# Side-chain replacements in a minibinder for a surface-adhesin protein E-like domain

The target is a surface-adhesin protein E-like domain-containing protein from Nitrosomonadaceae.

Target sequence: MYRIILMALLTGISSHSMAELVEIGSDKSITIYADPATIQRIGSKVIMSEMGDFKSTNATGGKSFLSMRKQQEYECKDKQMRTLRINLYSGNMGRGELVHTDHQSRNWEPVSPGSYGDFLWRTACKKP

Starting binder, 64 residues: MSKDEYVTYDEFKDFMNKYKGNGKKFSPAQIEAAFWMYQMKDLSGSDEDMEKFAKDYEKLFLKQ

The predicted pose of the binder on its target:
Amino acid sequence: MYRIILMALLTGISSHSMAELVEIGSDKSITIYADPATIQRIGSKVIMSEMGDFKSTNATGGKSFLSMRKQQEYECKDKQMRTLRINLYSGNMGRGELVHTDHQSRNWEPVSPGSYGDFLWRTACKKP
Amino acid sequence: MSKDEYVTYDEFKDFMNKYKGNGKKFSPAQIEAAFWMYQMKDLSGSDEDMEKFAKDYEKLFLKQ
């Protein structure tokens, strides 16, 4: 019972607006966005999502997905980050069906200077 | 040889940048998306797993 309720709550968040997406990297195959509208502050930590959007179908493993959403957690007292969850969507920009959810959170890792993670950490933690 | 630890972004990025495949370098955006896919596959941080992944991932862009 409670495990089903937890999953239903997580899927209910998927209708989030894309109005505030910030493009941070792109090529002819893939565009990566930050989603500052998803920022949630929990003490010294901040949760913020990213969006990965593919320009062509069948991106990996034969699965039909066109976009990925990654929920990251950032530690603002030390430049650290970790992945909390990754979702795959059948449509672009998080649209369509949720075709896969990876719930396994990862270990904390340092944020590399000058990386996408560095920009994202500064955005999440409101640093210059 | 084989690790049970997840690979860090820096370790993965460094491997992908050194990968010699078909001579084409992966872009920063391609590496970012690749890391997300690697994380989902629950693969180890071993060079063997990363090489297998990079080989498969490279094929996506050879068809374009």

All structures and binding outcomes here are computed, not measured.

## The second helix and its target contacts

The first mutant carries A29H. Ala29, in the binder's second helix, rests against target Ser26 and makes a backbone hydrogen bond to target Tyr116. The model says A29H strengthens the interface. The pose shifts, and His29 lies against target Ser115 and Tyr116 while hydrogen-bonding to the Gly114 backbone. That bond, which an alanine side chain cannot make, probably contributes to the gain. This mutant becomes the incumbent, the design on which subsequent replacements are made and judged.

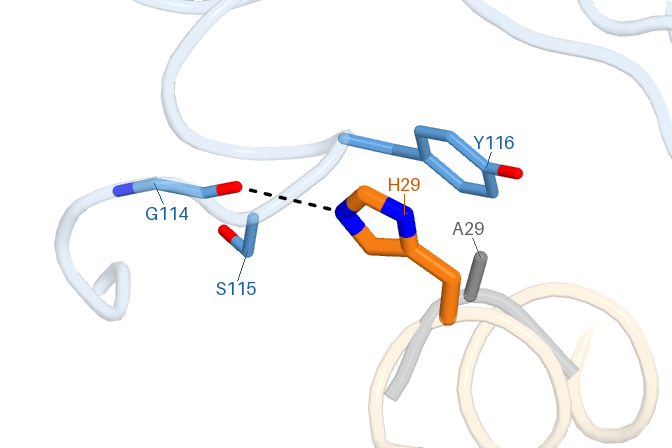
A29H beside target Gly114, Ser115 and Tyr116, with the old binder laid onto the new pose, the old side chain gray, the new one orange and target residues blue. Each close-up shows one of several predicted models, with close polar atoms joined by dashes; the description keeps to bonds found in a majority of the models.

A33Y and Q39D change the same helix. Ala33 grazes target Asp27, Ser29 and Ile30, while Gln39 contacts target Met68 and Ile86 and hydrogen-bonds to Lys70. The predicted consequence is weakened binding. In a different pose, Tyr33 spreads across target Ile30, Ile32, Gly52, Phe54, Met68 and Lys70 and bonds to Glu50, but Asp39 only brushes Thr60. Either the bulky ring or the loss of glutamine's contacts could be responsible.

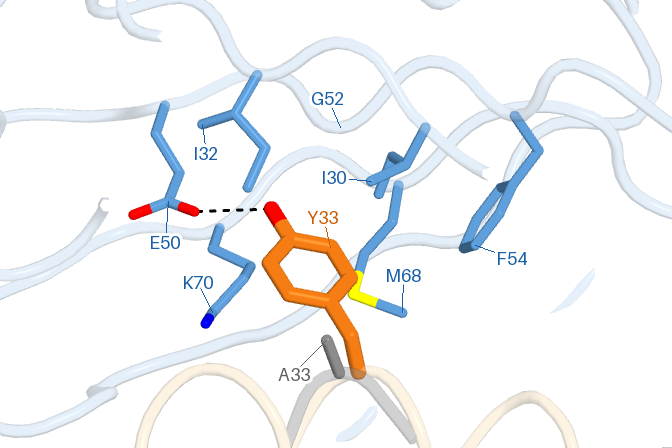
A33Y near target Ile30, Ile32, Glu50, Phe54, Met68 and Lys70, with the old binder laid onto the new pose.

The next mutant combines N17L and M40A. Asn17, in the first helix, has no stable target contact. Met40 contacts target Met68, Ile86, Leu88 and Asp102, with a backbone hydrogen bond to Thr60. Here the model's call is that binding is up. Leu17 stays off the interface, Ala40 sits against target Phe65 and Leu88, and binder Lys41 gains a backbone bond to Thr60. A smaller side chain may seat the helix better, although Leu17 could also help by favoring helical structure. Both replacements enter the incumbent.

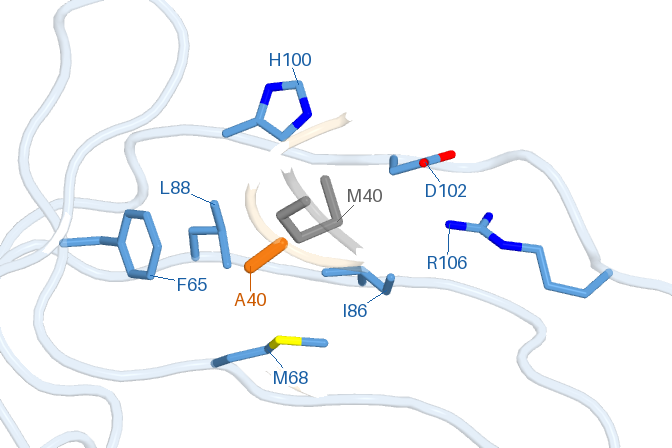
M40A among target Phe65, Met68, Ile86, Leu88 and Asp102.

## The third helix and the binder's loops

D56K reverses a charge in the third helix, where Asp56 makes no lasting contact with the target. Set against the incumbent, this mutant is a much weaker predicted binder. Lys56 makes no lasting contact either, yet binder His29, Glu32 and Lys41 lose hydrogen bonds to target Gly114, Gly117 and Thr60, respectively. The effect appears indirect, perhaps arising from altered charge interactions within the binder.

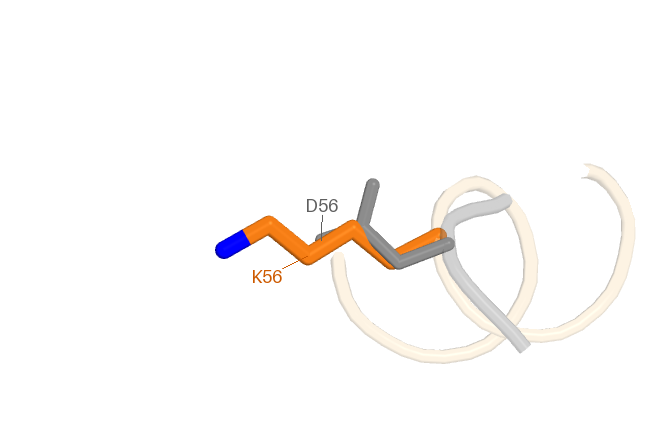
D56K, with no target residue close enough to be drawn.

Y6F and L43G both fall in binder loops. Tyr6 lies against target Gln104 and Arg106, and Leu43 has no consistent target partner. The mutant's predicted binding is superior to the incumbent's. Phe6 keeps the same neighbors, Gly43 remains off the interface, and binder Thr8 gains contact with target Glu109. The tyrosine hydroxyl seems dispensable, and glycine may ease the turn after the second helix, but their contributions cannot be separated. Both are carried forward.

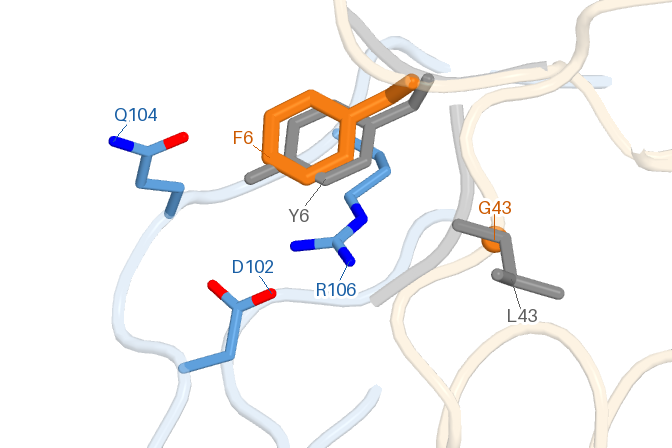
Y6F and L43G, with target Asp102, Gln104 and Arg106.

## The surface around target Tyr116

E32L replaces a binder glutamate that contacts target Ser115 and Tyr116 and hydrogen-bonds to the backbone of Tyr116 and Gly117. The replacement is predicted to be strongly unfavorable for binding. Leu32 touches target Ile32 and Tyr116 but cannot make those bonds, and binder His29 loses its bond to Gly114. Target residues 116 and 117 are helical, and their exposed backbone amides probably suit a carboxylate better than a hydrocarbon.

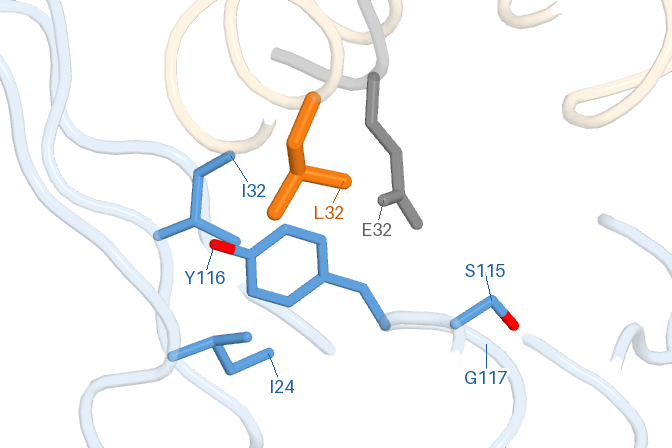
E32L beside target Ile32, Ser115, Tyr116 and Gly117.

E32R with W36F replaces the same backbone-binding glutamate along with binder Trp36, which covers target Ile30, Ile32, Glu50, Met51, Gly52, Met68 and Lys70. The model says the pair greatly weakens the interface. Arg32 forms a salt bridge with target Glu50, but it approaches the like-charged Lys70 and lacks glutamate's backbone bonds. Phe36 no longer reaches Met51. Losing the carboxylate plausibly matters again, though this mutant does not isolate it.

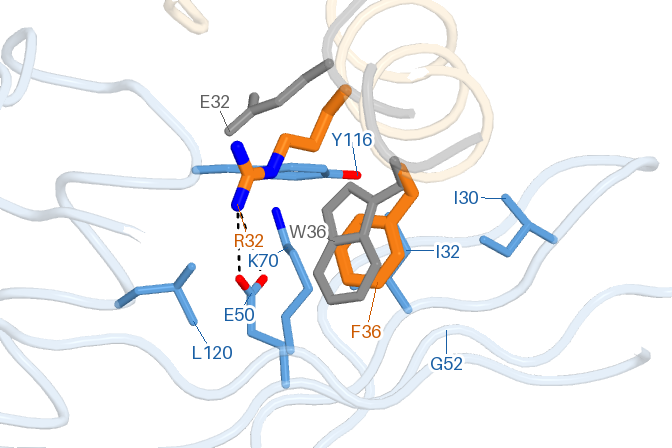
E32R and W36F near target Ile30, Ile32, Glu50, Gly52, Lys70 and Tyr116.

H29Y exchanges the binder histidine, which bonds to the target's Gly114 backbone and touches Tyr116, for a larger ring. The computed consequence is sharply weakened binding. Tyr29 keeps the Tyr116 contact but not the bond, and binder Tyr57 and Phe61 lose packing against target Ser29. Tyrosine's hydroxyl is probably badly placed to substitute for the ring nitrogen.

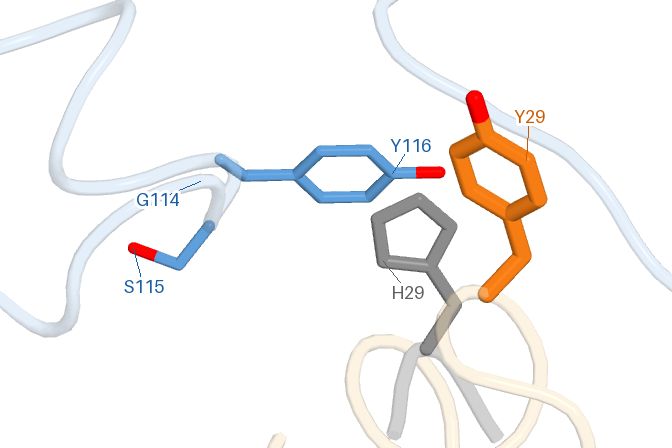
H29Y beside target Gly114, Ser115 and Tyr116.

H29N puts a smaller polar side chain at the same Gly114 and Tyr116 contact. The prediction is that binding is down. Asn29 also touches target Tyr116 without bonding to Gly114, although the penalty is milder than with tyrosine. Since alanine, tyrosine and asparagine all lack this bond, histidine's particular reach and geometry are the likely advantage.

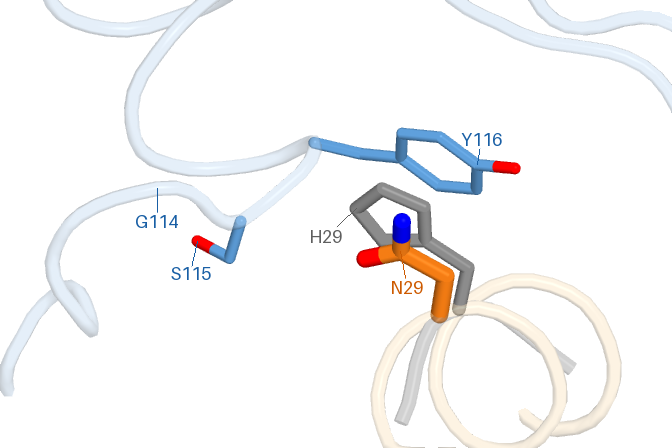
H29N beside target Gly114, Ser115 and Tyr116.

## The target's strands and neighboring loops

K13L and A40L introduce leucines into the first and second helices. Lys13 only skims target Ser112, and Ala40 contacts target Phe65 and Leu88. Compared with the incumbent, this mutant is expected to be a weaker binder. Leu13 still skims Ser112 and Leu40 adds target Met68, but the pose shifts and binder His29 loses its Gly114 bond. As with methionine, bulk at position 40 may hinder seating, although both comparisons involve a second replacement.

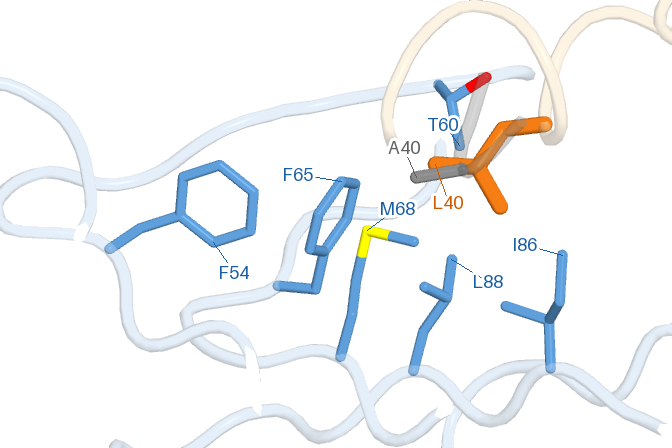
A40L among target Phe54, Phe65, Met68, Ile86 and Leu88.

W36F alone shrinks the binder ring that spans the target's strands from Ile30 and Ile32, across Glu50 to Gly52, to Met68 and Lys70. Its modelled binding is inferior to the incumbent's. Phe36 keeps all these neighbors except Met51, while binder His29 and Glu32 lose their bonds to target Gly114 and Gly117. The larger indole probably fills the surface over Gly52 better and steadies the helix. The steeper decline of E32R with W36F suggests that arginine carries its own cost.

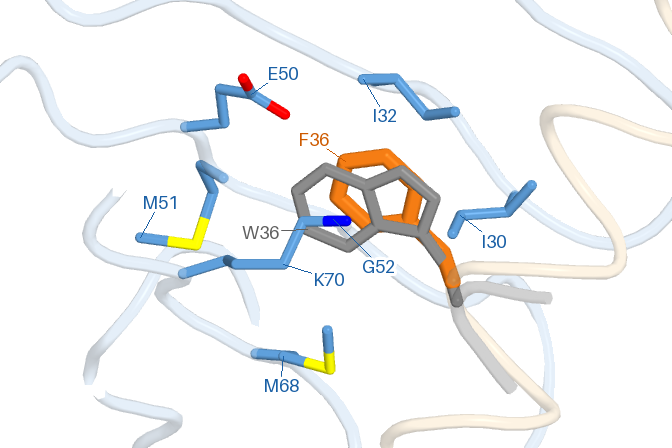
W36F over target Ile30, Ile32, Glu50, Met51, Gly52, Met68 and Lys70.

M37A and F61E remove hydrophobic bulk from the second and third helices. Met37 contacts target Phe54 and Asn58, and Phe61 lies against target Lys28 and Ser29. The combination is predicted to be unfavorable for binding. Ala37 retains only Phe54. Glu61 contacts Lys28 and makes a backbone bond to it, but brings its negative charge close to target Asp27. Reduced packing and charge repulsion are both plausible causes.

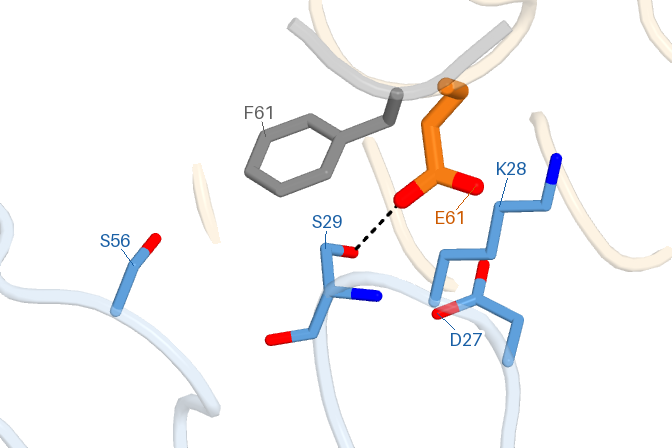
F61E near target Asp27, Lys28, Ser29 and Ser56.

F6L and Y9I replace aromatic residues near the binder's N terminus. Phe6 rests on target Gln104 and Arg106, and Tyr9 makes a backbone hydrogen bond to target Glu109. According to the model, the pair weakens the interface. Leu6 keeps the same partners, and Ile9 keeps the bond while adding contact with target Met81 and Glu109. The contacts do not explain the decline, though a flat ring may suit the arginine better than leucine does.

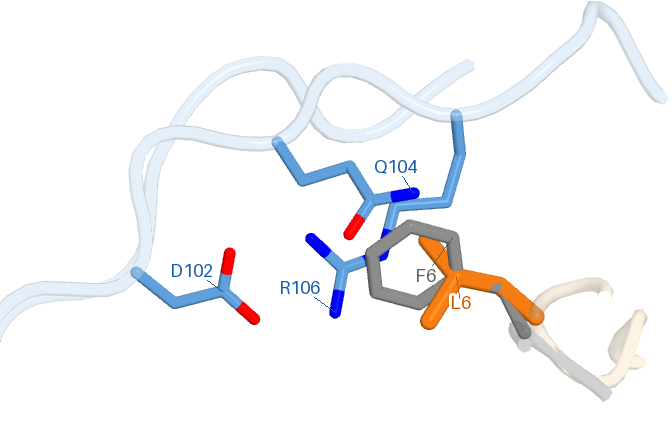
F6L beside target Asp102, Gln104 and Arg106.

F61H places a smaller, more polar ring where binder Phe61 meets target Lys28 and Ser29. The predicted result is weakened binding. His61 makes only glancing contact with Ser29, and binder His29 and Glu32 lose their bonds to target Gly114 and Gly117. Together with the glutamate mutant, this suggests that the target loop prefers a large nonpolar partner.

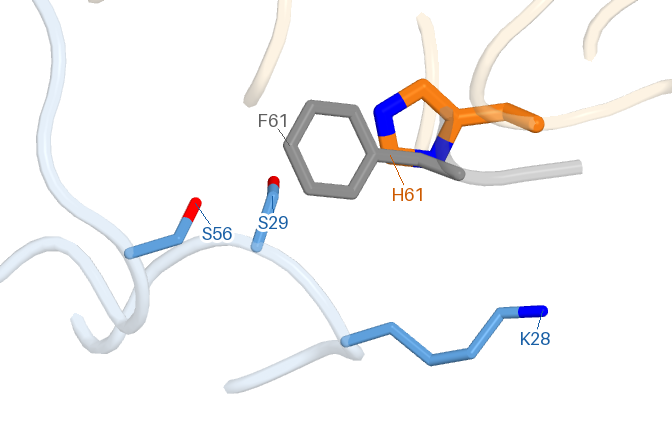
F61H near target Lys28, Ser29 and Ser56.

W36F is next paired with M37L, changing both the tryptophan over target Gly52 and the methionine against target Phe54 and Asn58. The model's call is that binding is down. Phe36 again misses target Met51, Leu37 adds Phe65, and binder His29 loses its Gly114 bond. W36F alone is already unfavorable, so leucine's own effect is unclear, but its added contact does not restore predicted binding.

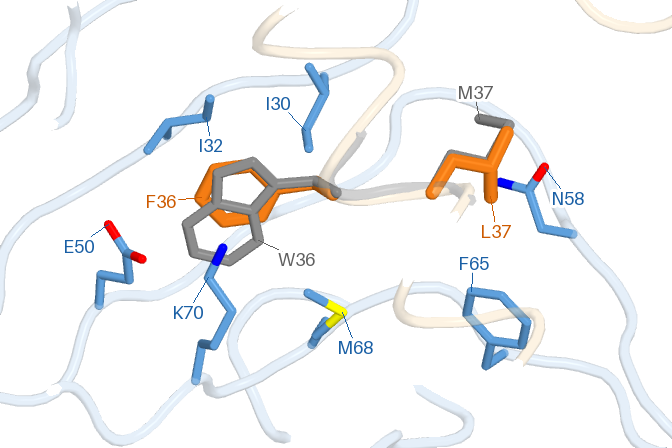
W36F and M37L near target Ile30, Ile32, Glu50, Asn58, Phe65, Met68 and Lys70.

## The edges of the interface

D10E and Y57H alter the first and third helices. Asp10 makes a backbone hydrogen bond to target Glu109 despite their like charges, and Tyr57 both touches and hydrogen-bonds to target Ser29. Against the incumbent, this mutant is a far weaker predicted binder. The model cannot place it reliably, so no new contacts can be assigned. A longer acid near Glu109 or a shorter ring near Ser29 might be responsible, but either explanation is tentative.

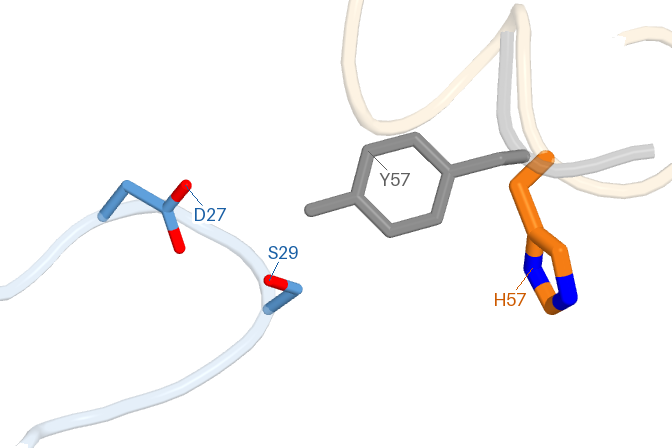
Y57H near target Asp27 and Ser29, with the mutant laid onto the earlier design's pose.

K3Y replaces a lysine in the binder's N-terminal loop that just brushes target Asn107. Its computed binding is markedly inferior to the incumbent's. Tyr3 finds no stable target partner, the pose shifts, and binder His29 and Glu32 lose their bonds to target Gly114 and Gly117. Local contacts do not account for so large an effect.

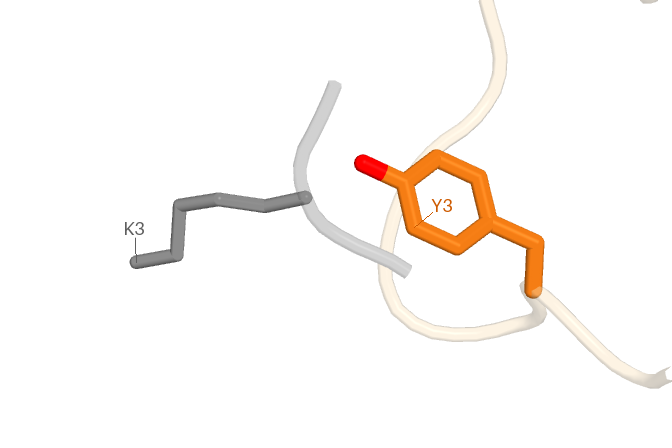
K3Y, with the old binder laid onto the new pose and no target residue close enough to be drawn.

A33V and Y57F change binder residues facing the same stretch of target. Ala33 lightly touches Asp27, Ser29 and Ile30, while Tyr57 contacts Ser29 and hydrogen-bonds to it. The pair is predicted to be highly unfavorable for binding. Val33 settles against target Ile30, whereas Phe57 has no persistent target contact. The missing hydroxyl may release Ser29, and branched valine may fit the helix poorly, but neither effect is isolated.

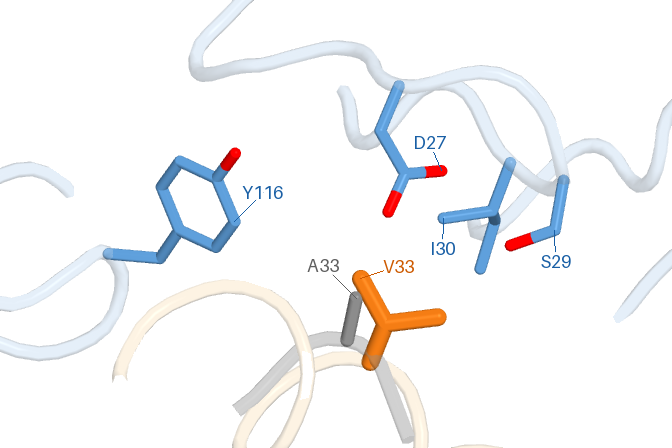
A33V near target Asp27, Ser29, Ile30 and Tyr116.

## What the predictions favor

The best design is the incumbent carrying Y6F, N17L, A29H, M40A and L43G. It is predicted to bind far better than the starting design, with a confidently modelled interface.

Final sequence: MSKDEFVTYDEFKDFMLKYKGNGKKFSPHQIEAAFWMYQAKDGSGSDEDMEKFAKDYEKLFLKQ

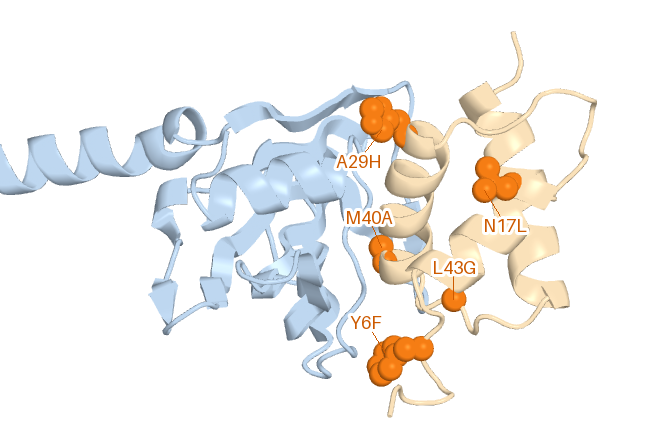
The whole final complex, with the target pale blue, the binder pale orange and side chains that differ from the start as orange spheres.

The predictions favor an interface centered on the binder's second helix. Single replacements give the clearest support to histidine at 29 for the target's Gly114 backbone, glutamate at 32 for the Tyr116 and Gly117 backbone, and tryptophan at 36 over the strands around Gly52. In the third helix, they support phenylalanine at 61 against target Lys28 and Ser29.

Paired replacements suggest, less firmly, alanine at 33 and 40, methionine at 37 against target Phe54, and glutamine at 39 to bond with target Lys70. They also point to tyrosine at 57 for target Ser29 and an aromatic ring at 6 beside target Gln104 and Arg106.

The predictions argue against extra bulk at binder positions 33 and 40, a smaller ring at 36, polar side chains at 61, and trading the backbone-directed hydrogen bonds of 29 and 32 for additional packing or a salt bridge. Binder Lys3 and Asp56 are also best retained, since replacing either carries a large predicted cost despite little or no target contact.